Q: The target is a bacterial nucleotidyltransferase substrate-binding protein: MRKSEVVLKIQAFERALERLKEAVERAVDDLDKDGVIQRFEFTVELLWKTLKAVLEYHGVECYSPRNCIKEAFKANLIDDDEIIFDMLEDRNLSSHVYSKEMSEKIFERIKNVYLEYLERLDLRARL

The starting nanobody, numbered sequentially along its chain, is: DVQLVESGGGLVQPGGSLRLSCAASESLENIILLAWYRQGPGEQRELVAVITIRGTKLYADSVKGRFTISRDNAKNMVYLLMSNLRPEDTAVYYCNRLGEKPWGQGTQVTVSS

Co-folded model of the target and the binder:
């Protein structure tokens, strides 16, 4: 994959993360929190696909979300694979069975843990 | 089910330090996220610090630079080292698996001159 194509994927991830941050900052009611969870799901999808693209640029192939995250950790693109595995689990939970208690827990993890960790990532520096 | 028991709270003067401890009933080796929360008088419980199994540490803005979370998986312990304490740090402090019920009894920290 060309460097310019990888940069576009990183930019798409960065825009999704910005929109997630805005939604978290503005969330007041349950509908707002559901919107945050939807943006989070999209952001997580873009994250592992962007990690895949960055890895491929460096000659490393990966074939699944979990495998790509493990390879990214080995390659020092990320410094904590386990927090991203938690993100994948929460994305999967939010798309299958949905209760108010579950959505509150997922929202709190997004707000207090996931958003801050994702904002620390500097994938451009890894090209 | 892992039980988490908080201790080490007390009365301290402004500018002082305390180290809170959290003893787990079982191994922490497979617990990805551990957190300290606090609840001040008449307030809602708020997140203070998080530590991941990889050692990533995240802090509330109000405590950044003053508090340090740590974990010792071999001893089944989580710690919160609190430095440069202020009256607004007065609260019951809880150790938890990131908001999972049930909550422990907590440990009281009171910062008063």

All structures and binding outcomes here come from computation, not measurement.

Is the nanobody predicted to bind better with R to V at position 54 and Y to R at position 59?

A: No, far worse, with no reliable pose. The binder's R54, in CDR2, originally lies against target F73 and forms salt bridges with D81 and E82, while its Y59 only grazes target E116. Valine cannot pair with those acids, a likely cost, though either mutation could contribute.

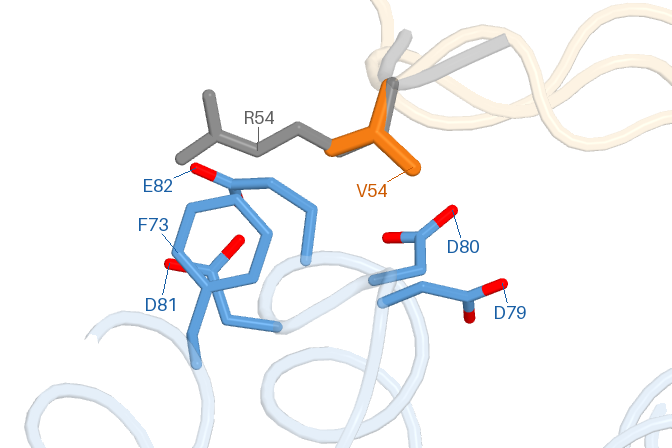
R to V at position 54, overlaid on the earlier pose near F73, D81 and E82, with the old side chain gray, the new orange and target residues blue. The close-ups each come from a single predicted structure, whose polar contacts are dashed; only those that persist from model to model count as bonds in the text.

Q: Describe the predicted binding with N to G at position 30 and L to V at position 58.

A: It is tighter, so this variant becomes the parent sequence. Position 30, in CDR1, makes no lasting contact either way. V58 keeps leucine's contacts with target V113 and E116, and the binder's T52 now meets target I83. The smaller side chain may let CDR2 settle closer, but neither mutation is isolated.

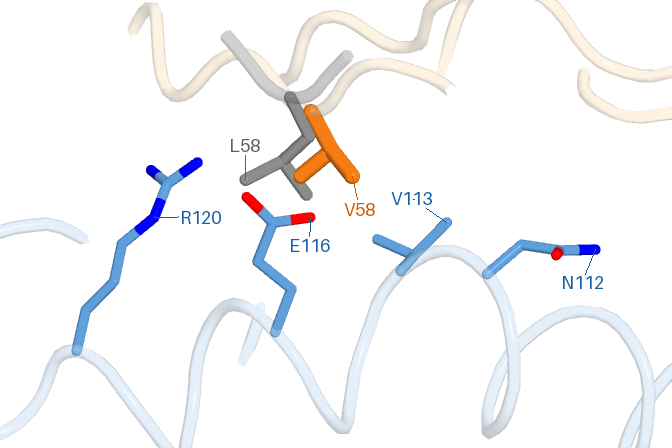
L to V at position 58, near target V113 and E116.

Q: What do I to R at position 32, I to S at position 53 and G to D at position 99 do to the modelled complex?

A: They strengthen it, and all carry forward. Both isoleucines lay against target E82. Now R32 forms salt bridges with target D86 and E89, and S53 hydrogen-bonds to E82, so polar groups plausibly suit this acidic patch better. In CDR3, D99 just brushes target K105, which loses its salt bridge with the binder's E100.

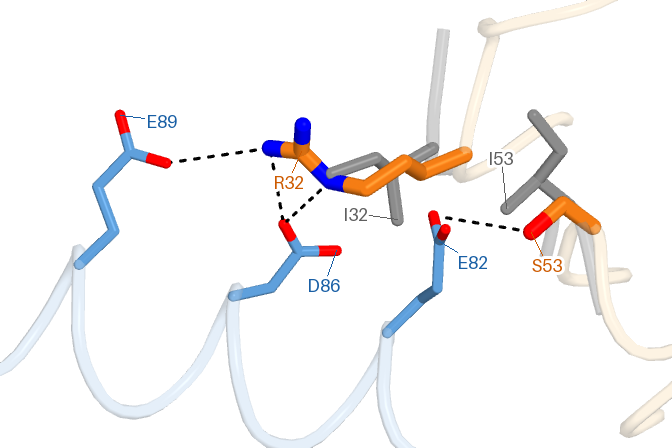
I to R at position 32 and I to S at position 53, near target E82, D86 and E89.

Q: Does predicted binding improve with R to Q at position 32 and T to V at position 56?

A: No, it is far worse. Neutral Q32 gives up the salt bridges to target D86 and E89. V56 still touches target Y117 but lacks the hydroxyl with which threonine hydrogen-bonds to target D80. Both losses probably matter.

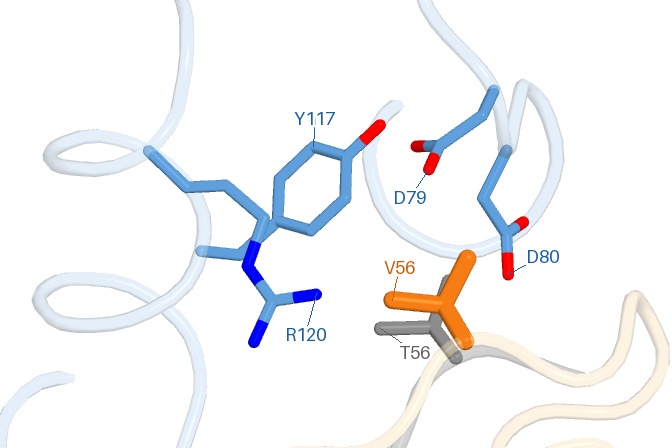
T to V at position 56, near target D80 and Y117.

Q: How is a variant with T to I at position 52 and L to P at position 98 expected to bind?

A: Far more weakly than the parent sequence, without a dependable pose. In the parent, T52 hydrogen-bonds to target D80 and L98 rests against target R109. Isoleucine cannot make that bond, and proline may distort CDR3.

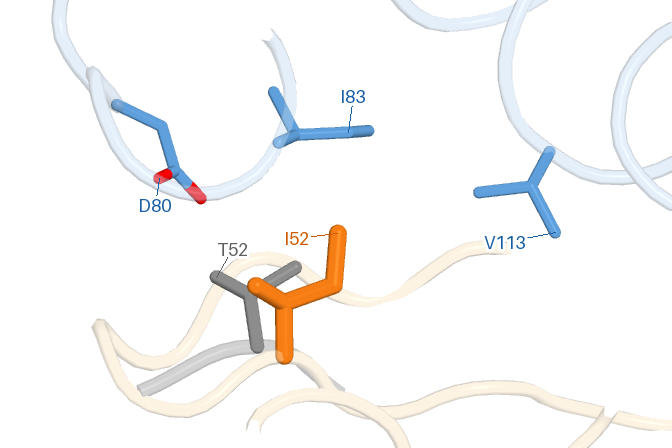
T to I at position 52, near target D80 and I83.

Q: What is the predicted effect of R to K at position 54, V to F at position 58 and D to R at position 99?

A: Nothing notable, so the parent sequence stays. K54 still pairs with target acids, F58 reaches further to target I83, Y117 and R120, and R99 forms salt bridges with target D86 and D90. However, R99 sits near the target's positive R109, and the binder's R32 loses its bridge to D86. Gains and losses may cancel.

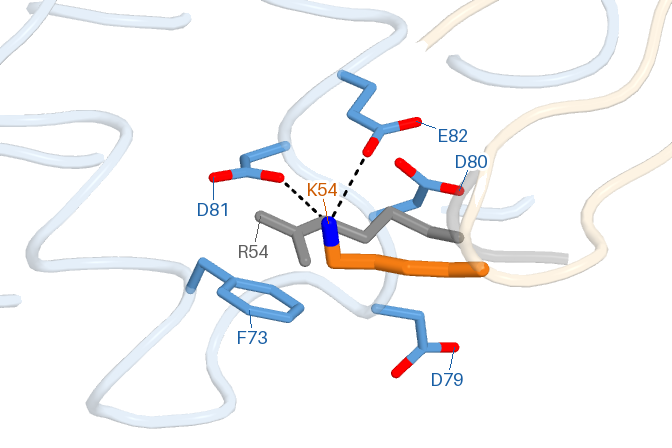
R to K at position 54, near target F73, D81 and E82.

Q: Is binding predicted to improve with L to R at position 33, T to S at position 52 and S to K at position 53?

A: No, it is about the same, and none is kept. R33 turns a faint contact with target D86 into a salt bridge, but approaches the like charge of target R109. S52 preserves the hydrogen bond to target D80, while K53 touches target E82 without serine's hydrogen bond.

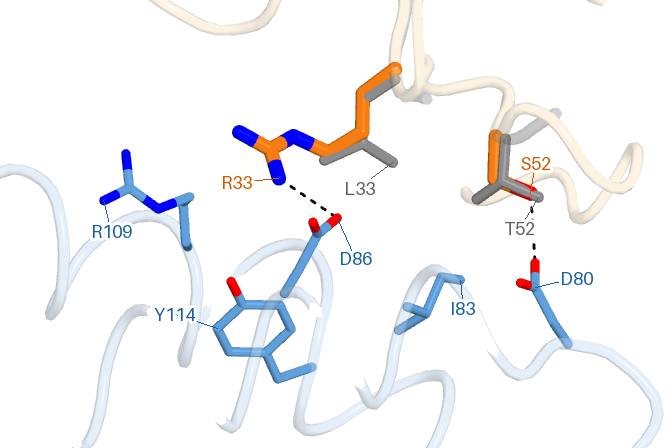
T to S at position 52 and L to R at position 33, near target D80, D86 and R109.

Q: Describe the expected binding with R to P at position 32 and V to N at position 58.

A: It is much weaker, and the model cannot place the binder with confidence. Proline removes the charge that pairs with target D86 and E89, and asparagine puts a polar group where valine meets the target's nonpolar V113. Either could be responsible.

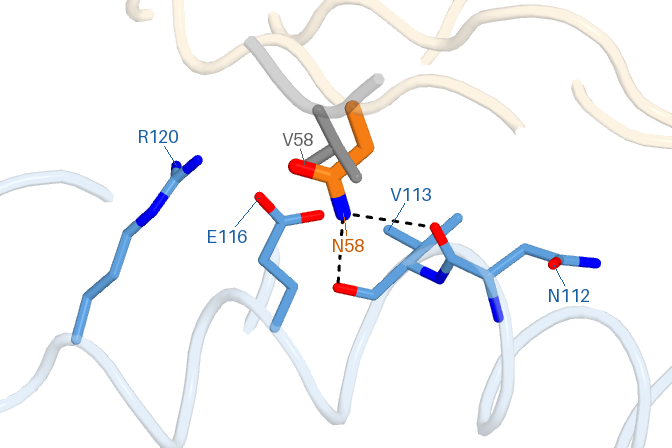
V to N at position 58, near target V113 and E116.

Q: What do K to D at position 57 and L to W at position 98 do to the complex's predicted strength?

A: Very little, so neither is adopted. Position 57 hydrogen-bonds to target R120 through the backbone, which probably explains why the bond survives charge reversal. W98 keeps leucine's contact with target R109 and adds V113, without evident benefit.

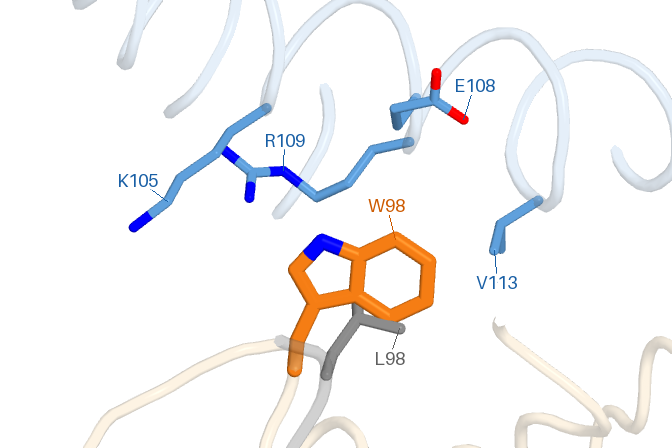
L to W at position 98, near target R109 and V113.

Q: Should binding be better, by prediction, with R to L at position 54 and T to S at position 56?

A: No, far worse, and no trustworthy pose emerges. Serine retains a hydroxyl that could serve target D80, whereas leucine cannot replace arginine's salt bridge to target D81. That makes position 54 the likelier cause, although serine could also lose contact with target Y117.

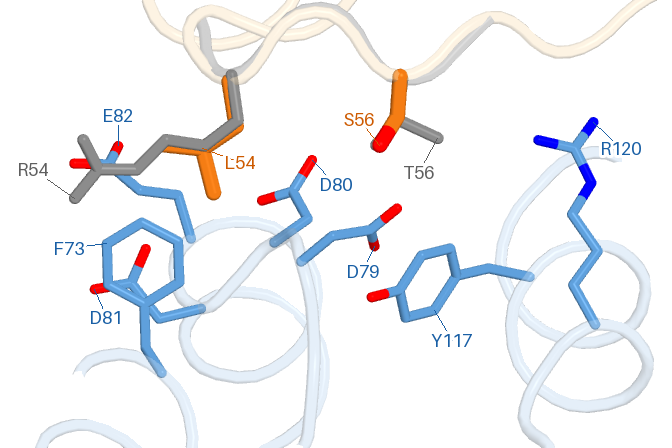
R to L at position 54 and T to S at position 56, overlaid on the earlier pose near target D80, D81 and Y117.

Q: How does modelled binding compare with T to I at position 56 and V to T at position 58?

A: It is weaker than the parent's. Like valine earlier, I56 lies against target D79, D80 and Y117 without hydrogen-bonding to D80. T58 keeps target E116 but loses V113. The pairing seems reversed, with a hydrocarbon facing acids and a hydroxyl beside a nonpolar residue.

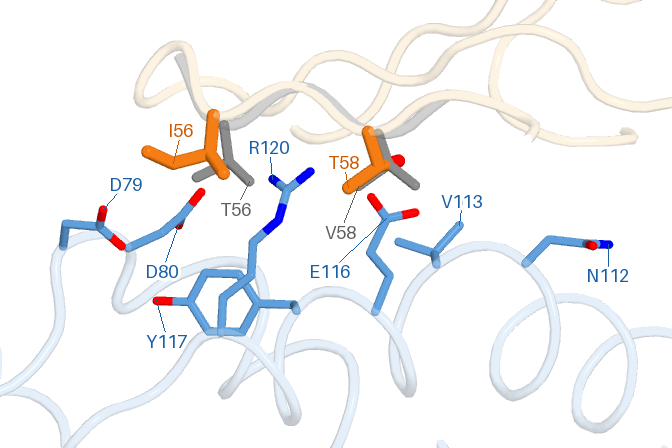
T to I at position 56 and V to T at position 58, near target D80, V113 and Y117.

Q: What happens to the predicted complex with T to R at position 52 and V to N at position 58?

A: It weakens greatly, leaving no credible pose. Arginine complements target D80 in charge, but may be too long for the space threonine occupies beside target I83. Asparagine again replaces a nonpolar contact with target V113, so the causes cannot be separated.

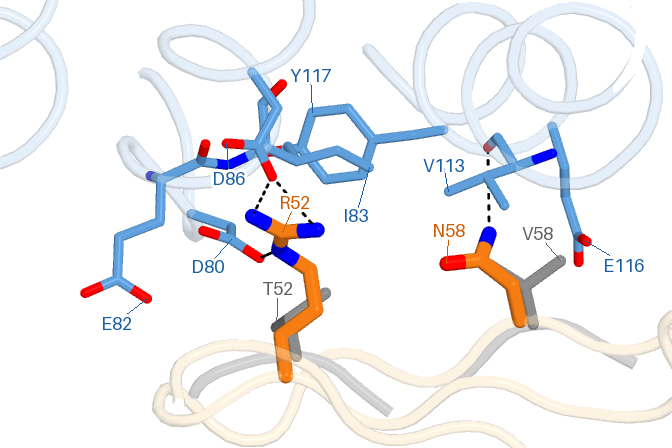
T to R at position 52 and V to N at position 58, near target D80, I83 and V113.

Q: Does the model favor T to I at position 52 with R to K at position 54?

A: No, predicted binding is far worse. I52 touches target I83 and V113 but loses the hydrogen bond to D80, while K54 keeps the salt bridge to target D81. Since lysine was tolerated in an earlier variant, the change at position 52 is the stronger suspect.

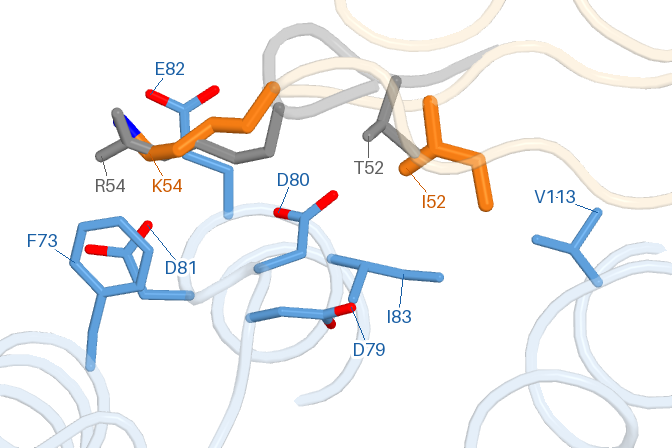
R to K at position 54 and T to I at position 52, near target D80, D81 and I83.

Q: Describe the computed binding with L to K at position 33 and S to L at position 53.

A: It is far weaker, despite new salt bridges from K33 to target D86 and from the binder's D99 to target R109. L53 abandons serine's hydrogen bond to target E82, and the binder's L98 leaves R109. Lysine at position 53 was tolerated without that bond, so a nonpolar group beside the acid may be the problem.

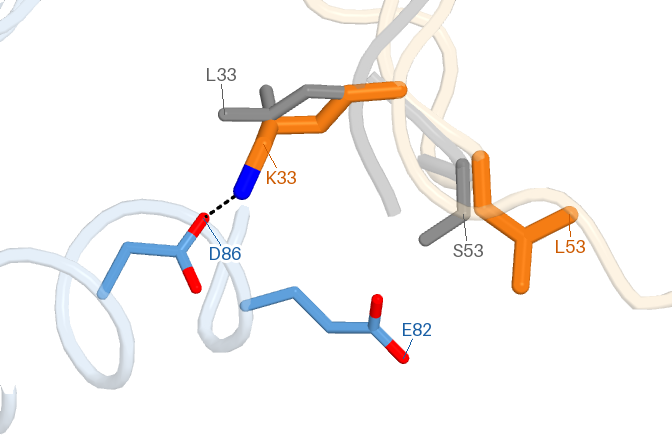
L to K at position 33 and S to L at position 53, near target E82 and D86.

Q: What are L to Y at position 33 and T to D at position 56 expected to do to the complex?

A: Weaken it sharply, with the pose left uncertain. Aspartate replaces a hydrogen-bond donor to target D80 with a negative charge that probably repels it. Tyrosine also adds bulk where leucine only skims target D86.

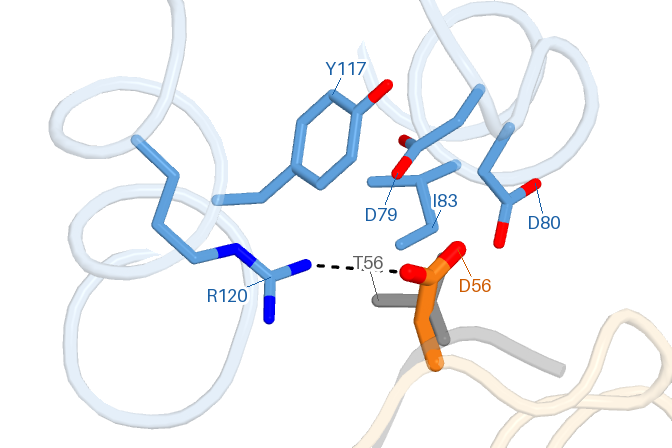
T to D at position 56, near target D79, D80 and Y117.

Q: Is predicted binding better with T to R at position 52, L to F at position 98 and D to Y at position 99?

A: No, much worse, with no convincing placement. R52 again removes the small hydroxyl side chain facing target D80. Position 98 has already accepted tryptophan beside target R109, and D99 hardly contacts target K105, so crowding at position 52 is a plausible but unproven cause.

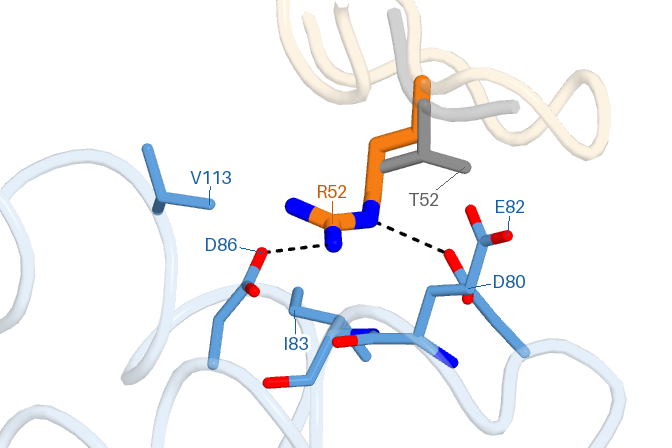
T to R at position 52, near target D80 and I83.

Q: How is the nanobody predicted to bind with L to I at position 28, R to L at position 32 and L to A at position 98?

A: Far more weakly. Position 28 stays off the interface. L32 touches target E82 but forfeits the salt bridges to D86 and E89, and little A98 scarcely reaches target R109. Contacts thin out in both CDR1 and CDR3, which probably accounts for the drop.

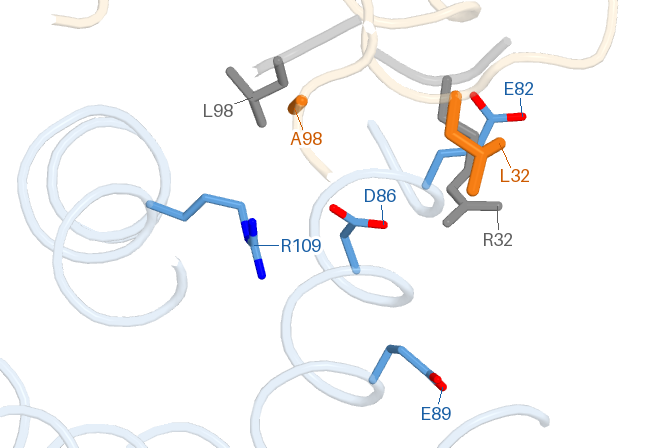
R to L at position 32 and L to A at position 98, near target D86, E89 and R109.

Q: What do T to Q at position 52, R to N at position 54 and T to P at position 56 do to modelled binding?

A: They weaken it severely, and no pose is well supported. Together they remove both hydroxyls that bond to target D80 and the charge that pairs with target D81. Proline may also reshape CDR2.

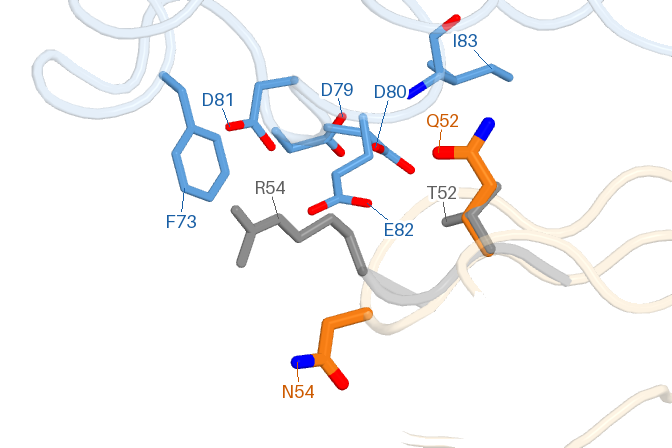
R to N at position 54 and T to Q at position 52, overlaid on the earlier pose near target D80, D81 and I83.

Q: Is the nanobody expected to bind better with T to S at position 52 and E to A at position 100?

A: Yes, better, and both are kept. S52 retains the hydrogen bond to target D80 and the contact with I83, while position 100 has no stable contact before or after. The binder's T56 now reaches I83 and its D99 forms a salt bridge with target R109, though its V58 loses target V113. Small rearrangements may explain the gain, which cannot be assigned to either mutation alone.

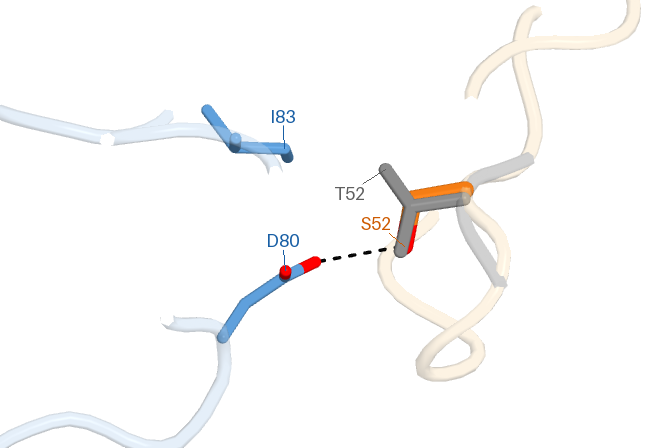
T to S at position 52, near target D80 and I83.

Q: Which design comes out best overall?

A: That last variant, which has a confidently modelled interface and is predicted to bind far better than the starting nanobody: DVQLVESGGGLVQPGGSLRLSCAASESLEGIRLLAWYRQGPGEQRELVAVISSRGTKVYADSVKGRFTISRDNAKNMVYLLMSNLRPEDTAVYYCNRLDAKPWGQGTQVTVSS

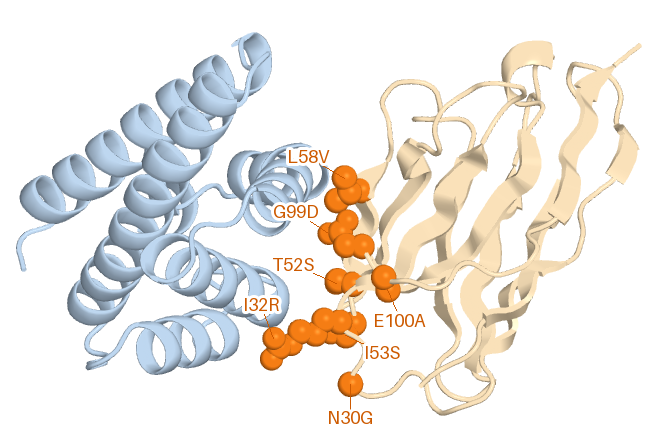
The whole final complex, with the target pale blue, the binder pale orange and side chains that differ from the start as orange spheres.

Q: What does this target want from a binder?

A: The predictions favor positive charges and hydroxyls facing its acidic surface. Binder position 32 suits arginine, pairing with target E82, D86 and E89. Position 54 suits arginine, or possibly lysine, beside target F73, D81 and E82. Serine or threonine at position 52 and threonine at position 56 hydrogen-bond to target D80, and serine at position 53 does so to E82.

Around target R109 to E116, the models favor nonpolar side chains at binder positions 58 and 98, with aspartate at position 99 able to pair with R109. The binder's L47, V50 and K64, never varied, meet target N112, V113 and E116 respectively.

Mutations come in groups here, so individual preferences remain inferences. The predictions argue against removing the charge at position 32 or 54, larger side chains at position 52, nonpolar or acidic ones at position 56, polar ones at position 58, and proline in the contacting loops. Extra salt bridges alone do not ensure better predicted binding.